The target is a DUF2200 domain-containing protein.

Target sequence: MNTTPKHDEQMAKLTFASVYPHYVTKIEKKGRTKDELHQVIEWLTGFDENKLQELINDKVTFKTFFEKATLNSNAHLIKGVICGYRIEDIQTPLTQQVRYLDKVVDELAKGKKMEKILRSE

Starting binder: NDDDEYSEEDKEVFRRGHKLLGEFDKIYDEATAKKPSKRIDQLYFEIFKLIKIIDLSYQSISKKELEELAKELYKKVDELKAHL

In silico complex, binder last:
């Protein structure tokens, strides 16, 4: 409904490294730190710091990035609108996973407490 | 409180983003139907990427920086339209 096969295909080719600097800028402009950004990414994906840096350096696509991830079991608790999409309505798994990441980064930038971002329910 | 809620600004971005993507999809479909090419596919990808960066960044970058991104986006849209 909100996504098409064409959009999902573009998302799959987009590299994590091409978007990562924009995540950093977004949260740093709001007084959050790169360490906090990595904590959020690592919570969502199950990566440690070394793996995350490897994936950035290798310029992996979002498809590969999420294929290598162990998505947090509480990711489904991430709801709401981001980038013009209602996350809970997204039917393509890759696009939804990317929007989970976009949403938690947005929450970090908006000053949400870390324990609220890192869903434990 | 720590929870985010939809603002009126967020609702407007949601509404505008859907319309904008639909416009680009239509142009891409028409250009591809006329004569598919790797250049048309590359333009579509670059447009998609720019839209994502703008949607991610608009609240955190300067008005001038946003205007530069929008200019780049519409240059690519204009090139895509030239394939119609």
């Amino acid at each position: 409904m909100n996504t098409t096969p064409k959009h999902d295909e573009q998302m799959a080719k987009l590299t994590f490294a091409s978007v990562y600097p924009h995540y950093v800028t977004k949260i740093e402009k709001k007084g959050r730190t790169k360490d906090e950004l990595h904590q959020v990414i690592e919570w969502l994906t199950g990566f440690d710091e070394n793996k995350l840096q490897e994936l950035i350096n290798d310029k992996v696509t979002f498809k590969t990035f999420f294929e290598k991830a162990t998505l947090n079991s509480n990711a489904h608790l991430i709801k709401g609108v981001i980038c013009g999409y209602r996350i809970e309505d997204i039917q393509t798994p890759l696009t939804q996973q990317v929007r989970y990441l976009d949403k938690v980064v947005d929450e970090l930038a908006k000053g949400k407490k870390m324990e609220k971002i890192l869903r434990s329910e | 409180n720590d929870d985010d809620e939809y603002s009126e600004e967020d609702k407007e971005v949601f509404r505008r983003g859907h319309k904008l993507l639909g416009e680009f999809d239509k142009i891409y479909d028409e250009a591809t139907a006329k004569k598919p090419s790797k250049r048309i596919d590359q333009l579509y990808f670059e447009i998609f990427k720019l839209i994502k960066i703008i949607d991610l960044s608009y609240q955190s970058i300067s008005k001038k920086e946003l205007e530069e991104l929008a200019k780049e986006l519409y240059k690519k849209v204009d090139e895509l339209k030239a394939h119609l």

All structures and binding outcomes here are computed predictions, not measurements.

## Variant 1: p.Leu21Glu

Binder Leu21, in helix 1, lies against target His7 and Tyr85. With p.Leu21Glu in place, the target is predicted to be engaged about as well as by the start, which remains the running best. Glutamate hydrogen-bonds to Tyr85, perhaps offsetting the lost packing.

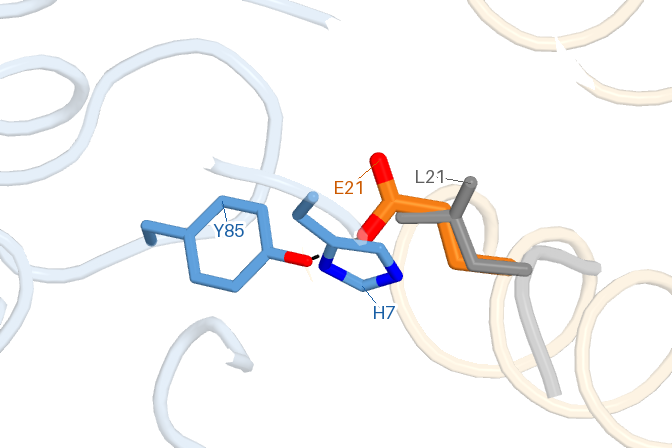
p.Leu21Glu beside target His7 and Tyr85, with the old side chain gray, the new one orange and target residues blue. In every panel, a dashed line is a polar contact in that particular model; the description keeps to bonds found in a majority of the models.

## Variant 2: p.Ser57Gln

Binder Ser57, in helix 2, grazes target His22. According to the model, p.Ser57Gln leaves binding essentially unaffected. Glutamine rests against His22 and hydrogen-bonds to it, apparently to little benefit.

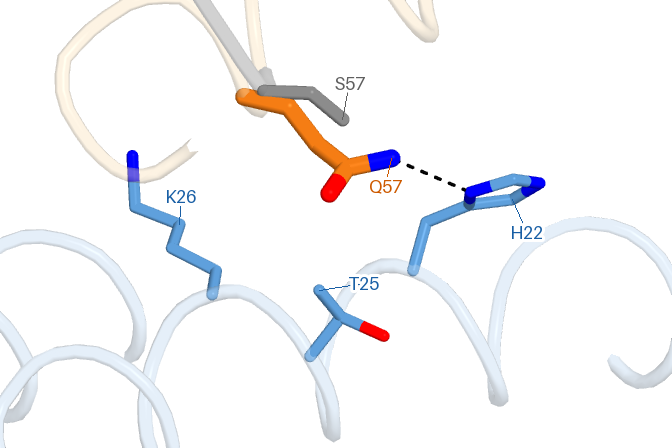
p.Ser57Gln near target His22, Thr25 and Lys26.

## Variant 3: p.Phe48Asp

Binder Phe48, in helix 2, sits against target His7, Gln10 and Met11. The mutation badly hurts predicted binding and is dropped. Aspartate keeps only the Gln10 contact, while binder Leu21 and Ser60 lose their packing against target His7 and Lys26, respectively. A small, charged group probably cannot replace the ring's broad nonpolar surface.

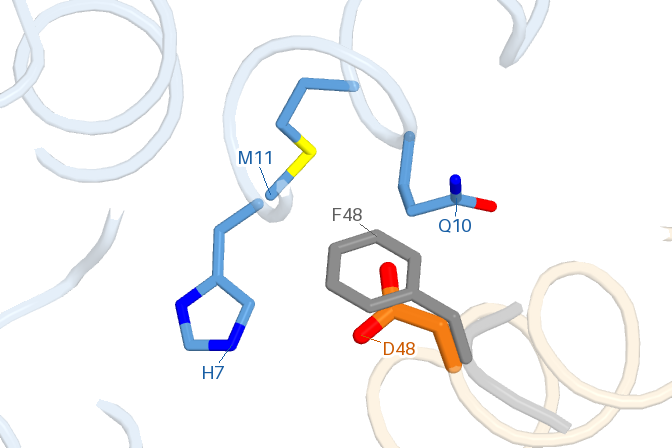
p.Phe48Asp with target His7, Gln10 and Met11.

## Variant 4: p.Lys52Tyr

Binder Lys52, in helix 2, touches target Met11, Leu14 and Val19 and forms a salt bridge with Asp102, but lies near the positive Arg99. With tyrosine here, the design is predicted to bind more readily and becomes the running best.

Tyrosine keeps the nonpolar contacts, lies against Arg99 and Asp102, and hydrogen-bonds to the latter. It likely fills this mixed site while relieving charge repulsion. Binder Phe14 also gains contact with target Cys83, and binder His18 with target Met1.

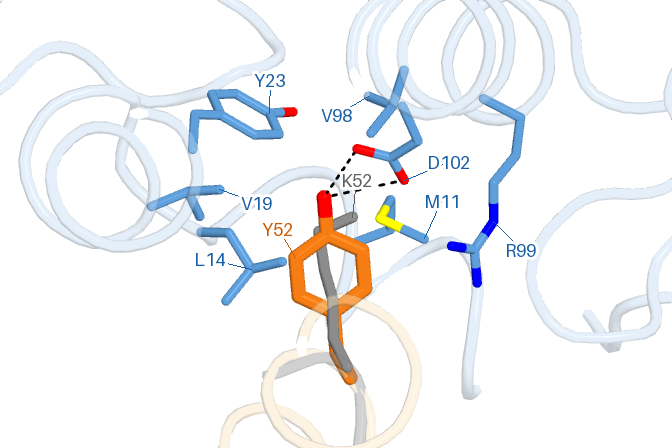
p.Lys52Tyr among target Met11, Leu14, Val19, Arg99 and Asp102.

## Variant 5: p.Glu5Asp/p.Asp55Pro/p.Gln59Glu

In the binder's loops, Glu5 has no stable partner and Gln59 brushes target Lys30 and Lys110; its helix 2 residue Asp55 touches target Cys83. The mutations make predicted binding scarcely different. Pro55 retains Cys83, Asp5 skims Lys110 and Glu59 disengages. Binder Asp3 gains a salt bridge to target Arg86 as binder Glu65 loses one to target Lys29, possibly an even trade.

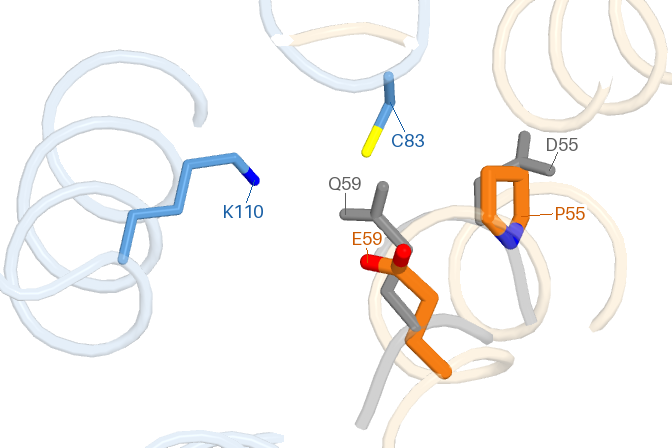
p.Gln59Glu and p.Asp55Pro with target Cys83 and Lys110.

## Variant 6: p.Leu56Trp

Binder Leu56, in helix 2, contacts target Tyr23 and Asp102, and its backbone hydrogen-bonds to target Lys26. With tryptophan in place, modelled engagement roughly matches the running best. The ring keeps those interactions and adds packing against target His22, Lys26, Val105 and Asp106. Binder Glu65 loses its salt bridge, which may cancel any gain.

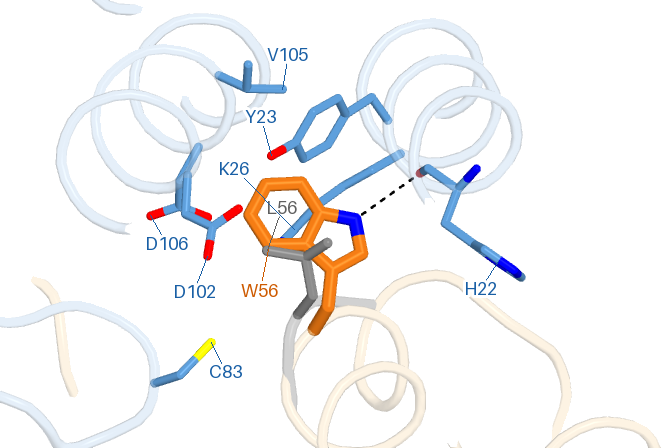
p.Leu56Trp among target His22, Tyr23, Lys26, Asp102, Val105 and Asp106.

## Variant 7: p.Gly22Pro/p.Ser60Asp/p.Glu65Lys

On the binder, Gly22 (helix 1) has no lasting contact, Ser60 (loop) touches target Lys26, and Glu65 (helix 3) pairs with target Lys29. The model shows binding essentially unaffected. Pro22 reaches target Met1 and Asp60 forms a salt bridge with Lys26. These gains may be balanced by Lys65 releasing Lys29 and binder Tyr6 leaving target Val81.

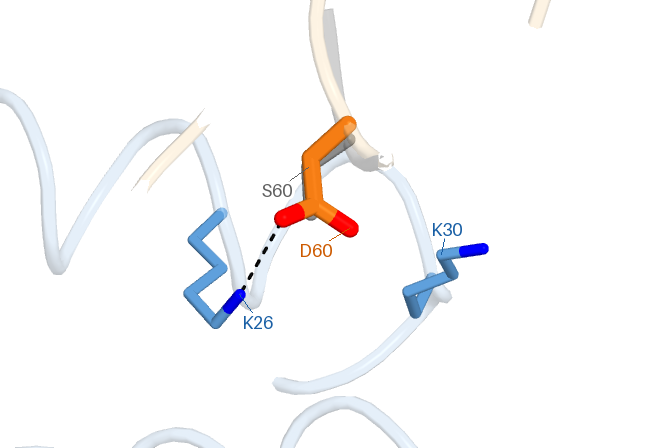
p.Ser60Asp near target Lys26 and Lys30.

## Variant 8: p.Tyr28Trp/p.Leu56Glu/p.Glu65Asp

Binder Tyr28, in helix 1, leans on target Lys6, binder Leu56 on target Tyr23 and Asp102, and binder Glu65 pairs with target Lys29. This combination hurts predicted binding and is set aside.

Trp28 keeps Lys6, Asp65 loses Lys29, and binder Tyr52 gains a hydrogen bond to Tyr23. Glu56 forms a salt bridge with target Lys26 but leaves Tyr23 and puts negative charge beside Asp102. That mismatch is a plausible cause, though it is not tested alone.

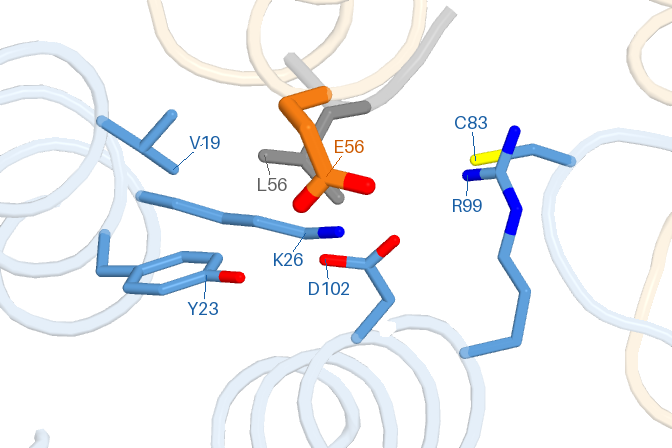
p.Leu56Glu with target Tyr23, Lys26 and Asp102.

## Variant 9: p.Glu5Gly/p.Phe24Val/p.Thr32Val

Binder Glu5 (loop), Phe24 and Thr32 (both helix 1) have no persistent target contacts. The mutated design is predicted to bind more readily, and all three mutations join the running best. Gly5 only grazes target Lys110, neither valine engages, and binder Asp4 gains contact with target Val81. Glycine may let the loop settle, but no single mutation can be credited.

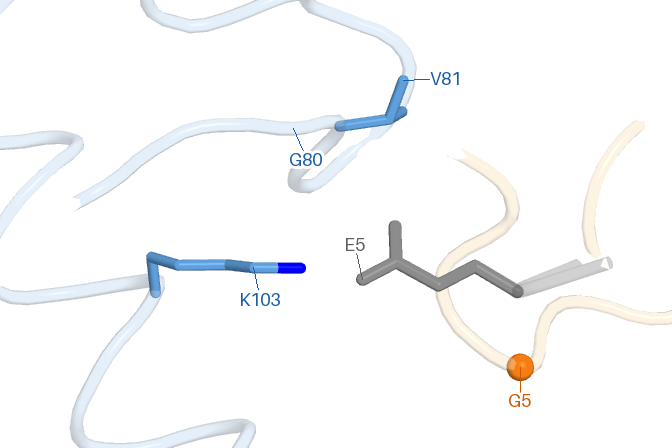
p.Glu5Gly near target Gly80, Val81 and Lys103.

## Variant 10: p.Leu73Thr

Binder Leu73, in helix 3, is off the interface. p.Leu73Thr makes computed binding no different to speak of. Threonine likewise finds no target partner, which probably explains the tie.

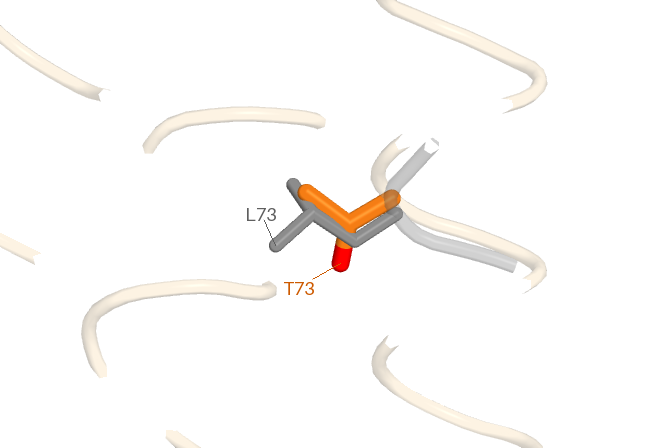
p.Leu73Thr, with no target residue close enough to draw.

## Variant 11: p.Glu65Lys/p.Lys75Glu/p.His83Phe

In binder helix 3, Glu65 now only brushes target Lys29, while Lys75 and His83 lack stable contacts. With these mutations in place, predicted engagement is about that of the running best. None of the replacements holds the target, suggesting that these positions contribute little directly.

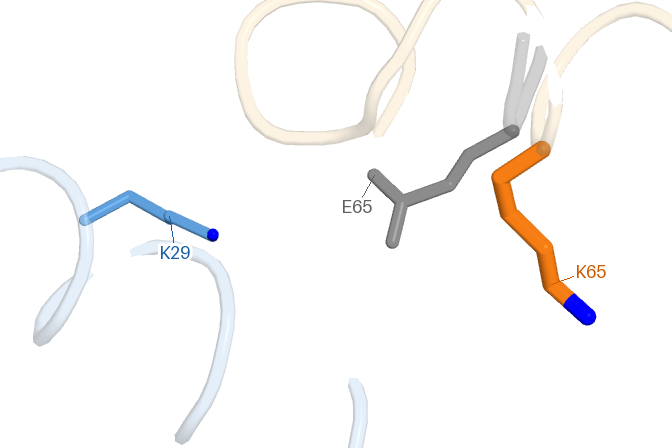
p.Glu65Lys near target Lys29.

## Variant 12: p.His18Ile

Binder His18, in helix 1, touches target Met1, Gly84 and Tyr85 and hydrogen-bonds to the backbone of target Cys83. According to the model, p.His18Ile leaves binding about level. Isoleucine preserves the packing without that bond. Binder Tyr6 may compensate, hydrogen-bonding to target Asp106 and touching target Lys110.

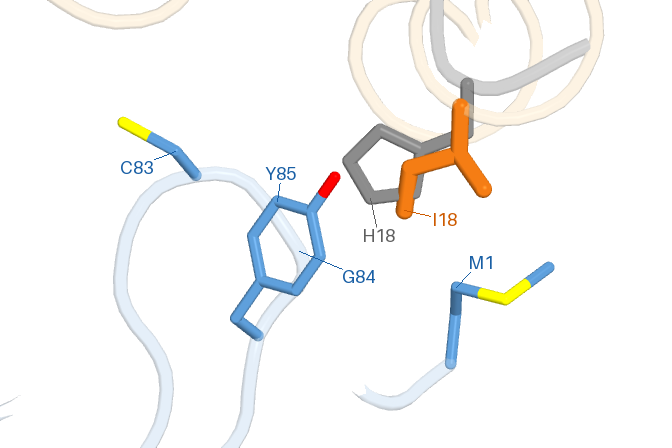
p.His18Ile with target Met1, Cys83, Gly84 and Tyr85.

## Variant 13: p.Gln42Lys/p.Ser60Asp/p.Glu65Lys

On the binder, Gln42 (helix 2) has no regular partner, Ser60 touches target Lys26, and Glu65 skims target Lys29. This set hardly changes predicted binding. Neither new lysine engages, and Asp60 again pairs with Lys26, perhaps gaining little because water competes for both charges.

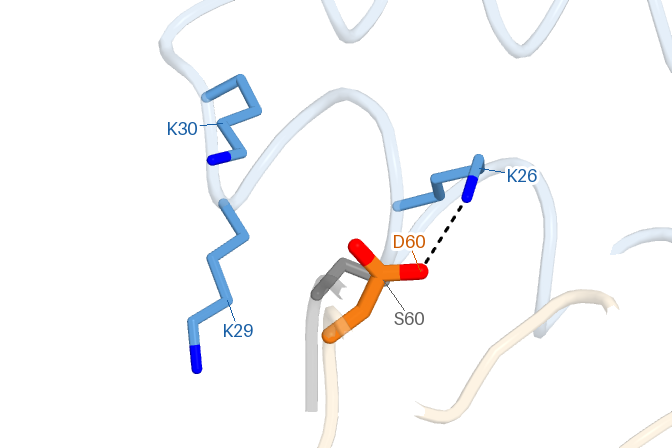
p.Ser60Asp beside target Lys26, Lys29 and Lys30.

## Variant 14: p.Gly5Asp/p.Asp55Glu/p.Ser60Asp

Binder Gly5 brushes target Lys110, while binder Asp55 and Ser60 contact target Cys83 and Lys26, respectively. The mutated design is expected to bind much as before. Asp5 makes no lasting contact, Glu55 keeps Cys83, and Asp60 adds the Lys26 salt bridge and a backbone hydrogen bond to target Lys29. Binder Leu56 reaches Cys83, but binder Asp4 leaves target Val81, possibly offsetting the additions.

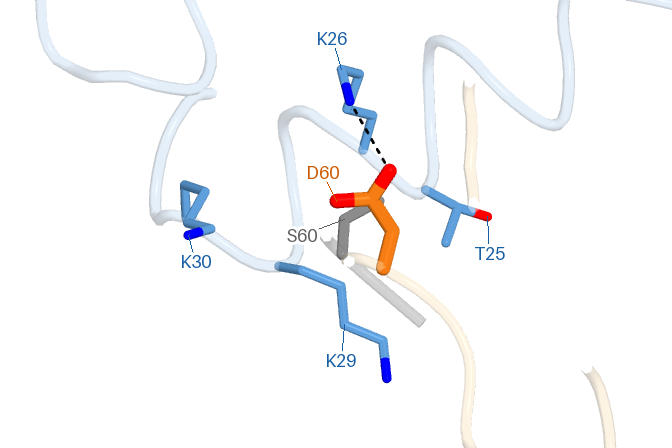
p.Ser60Asp with target Thr25, Lys26, Lys29 and Lys30.

## Variant 15: p.Ile53Val

Binder Ile53, in helix 2, rests against target His22. p.Ile53Val makes predicted binding neither clearly stronger nor weaker. Valine keeps the contact, so the extra carbon seems dispensable.

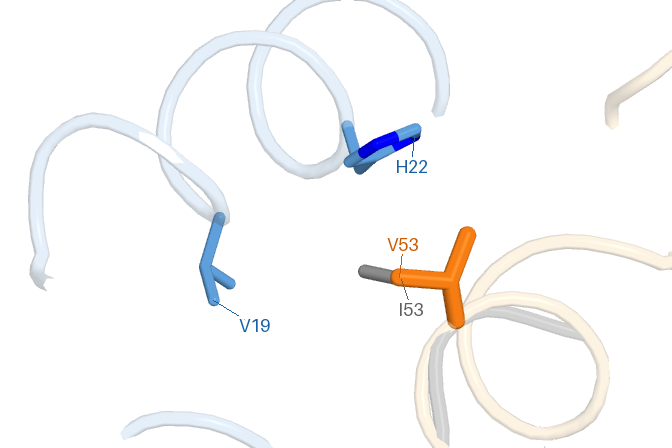
p.Ile53Val near target Val19 and His22.

## Variant 16: p.Tyr28Trp

Binder Tyr28 lies along target Lys6. With p.Tyr28Trp alone, modelled engagement stays near the running best. Tryptophan keeps that contact, and the backbone of binder Gln59 gains a hydrogen bond to target Lys30. Either ring appears to suit Lys6, which points to the other mutations for the decline in variant 8.

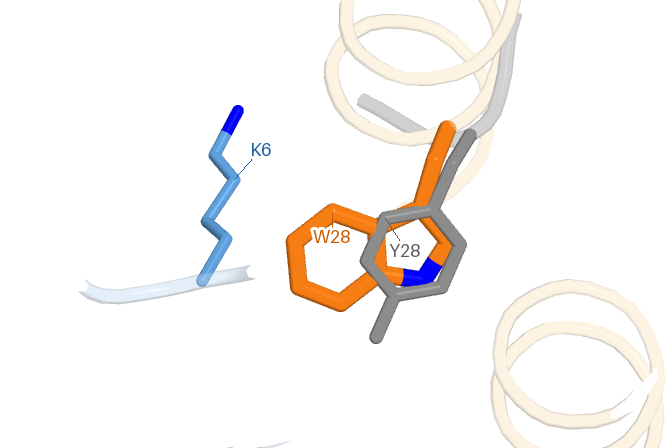
p.Tyr28Trp beside target Lys6.

## Variant 17: p.Phe14Ile/p.Leu21Met/p.Asp25Glu

In binder helix 1, Phe14 contacts target Cys83 and Gly84, while Leu21 and Asp25 touch target His7, Asp25 with a hydrogen bond. The model finds binding largely unaffected.

Ile14 keeps only Cys83, Met21 disengages, and Glu25 shifts to target Thr4 and Lys6, hydrogen-bonding to Thr4. Binder Phe45 loses target Gln10, but new interactions may compensate, including binder Phe48 with target Leu14 and binder Gln59 with target Lys30.

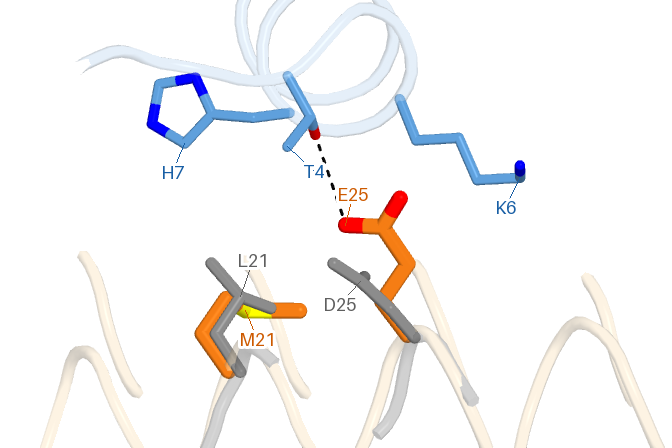
p.Asp25Glu and p.Leu21Met with target Thr4, Lys6 and His7.

## Variant 18: p.Tyr58Val

Binder Tyr58, in helix 2, makes no sustained target contact. Carrying valine, the design is predicted to bind more readily and becomes the running best. Val58 has no target partner either. Binder Gln59 gains its backbone hydrogen bond to target Lys30, but this also appears without benefit in variants 16 and 17, so the contacts do not explain the improvement.

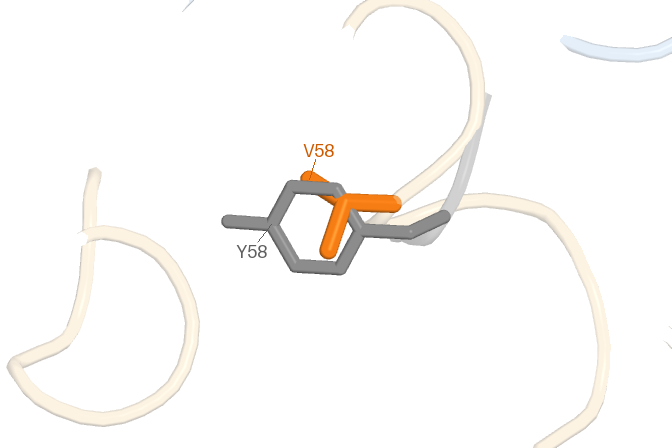
p.Tyr58Val, with no target residue near enough to show.

## Variant 19: p.Phe14Leu/p.Phe45Asp/p.Leu56Gln

Binder Phe14 touches target Cys83 and Gly84; binder Phe45, in helix 2, covers target Gln10, Lys13 and Leu14; binder Leu56 meets target Tyr23 and Asp102. Together the mutations hurt predicted binding and are not kept.

Leu14 of the binder retains only Cys83. Asp45 hydrogen-bonds to Gln10 and pairs with Lys13, while Gln56 hydrogen-bonds to Asp102 but leaves Tyr23. Binder Asp4 also loses interactions with target Gly80, Val81 and Lys103. The new polar bonds probably fail to repay the lost packing, though each mutation's share is unknown.

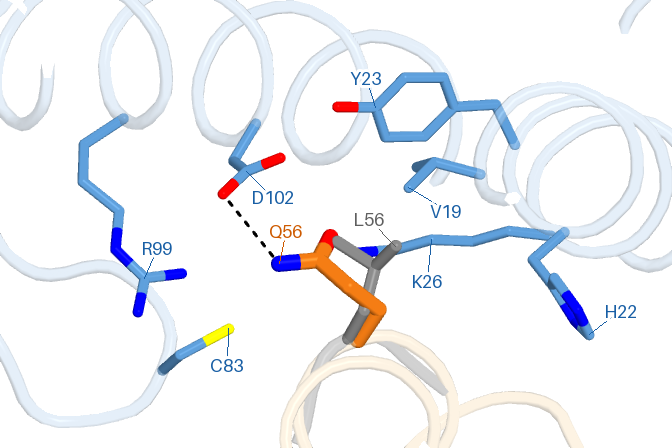
p.Leu56Gln among target His22, Tyr23, Lys26 and Asp102.

## The best design and what the predictions favor

The best design is variant 18, carrying p.Glu5Gly/p.Phe24Val/p.Thr32Val/p.Lys52Tyr/p.Tyr58Val. It is predicted to bind far better than the start, and its interface is modelled with confidence.

Final binder: NDDDGYSEEDKEVFRRGHKLLGEVDKIYDEAVAKKPSKRIDQLYFEIFKLIYIIDLSVQSISKKELEELAKELYKKVDELKAHL

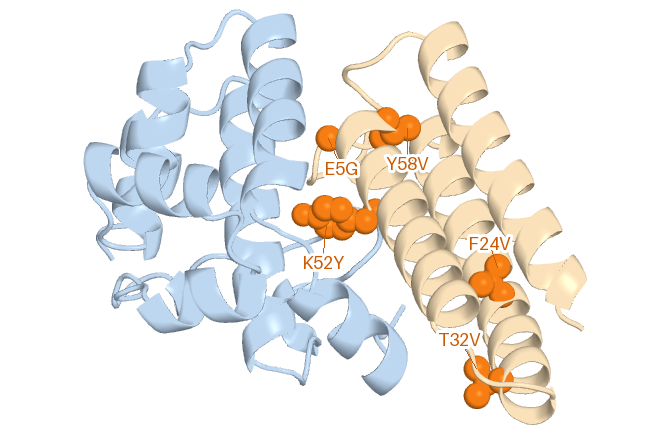
The final complex, with the target pale blue, the binder pale orange and side chains that differ from the start as orange spheres.

The predictions favor an aromatic and nonpolar face on binder helix 2: Phe45 against target Gln10, Lys13 and Leu14, and Phe48 against target His7, Gln10 and Met11. At binder position 52 they prefer tyrosine to lysine, with a ring for target Met11, Leu14 and Val19 and a hydroxyl for target Asp102. Position 56 accepts leucine or tryptophan beside target Tyr23.

Binder helix 1 runs along target Lys6, His7, Cys83 and Gly84 and is tolerant, taking either tyrosine or tryptophan at position 28. In the nearby loop, binder Asp4 supplies a negative charge for target Lys103. The predictions also favor binder Val58 and the combination of Gly5, Val24 and Val32, although these make little or no direct contact.

Above all, they argue against aspartate at binder position 48. Aspartate at 45 and glutamate or glutamine at 56 are also suspect, though seen only in combinations. Extra hydrogen bonds or salt bridges from binder positions 57 and 60 bring no clear predicted gain.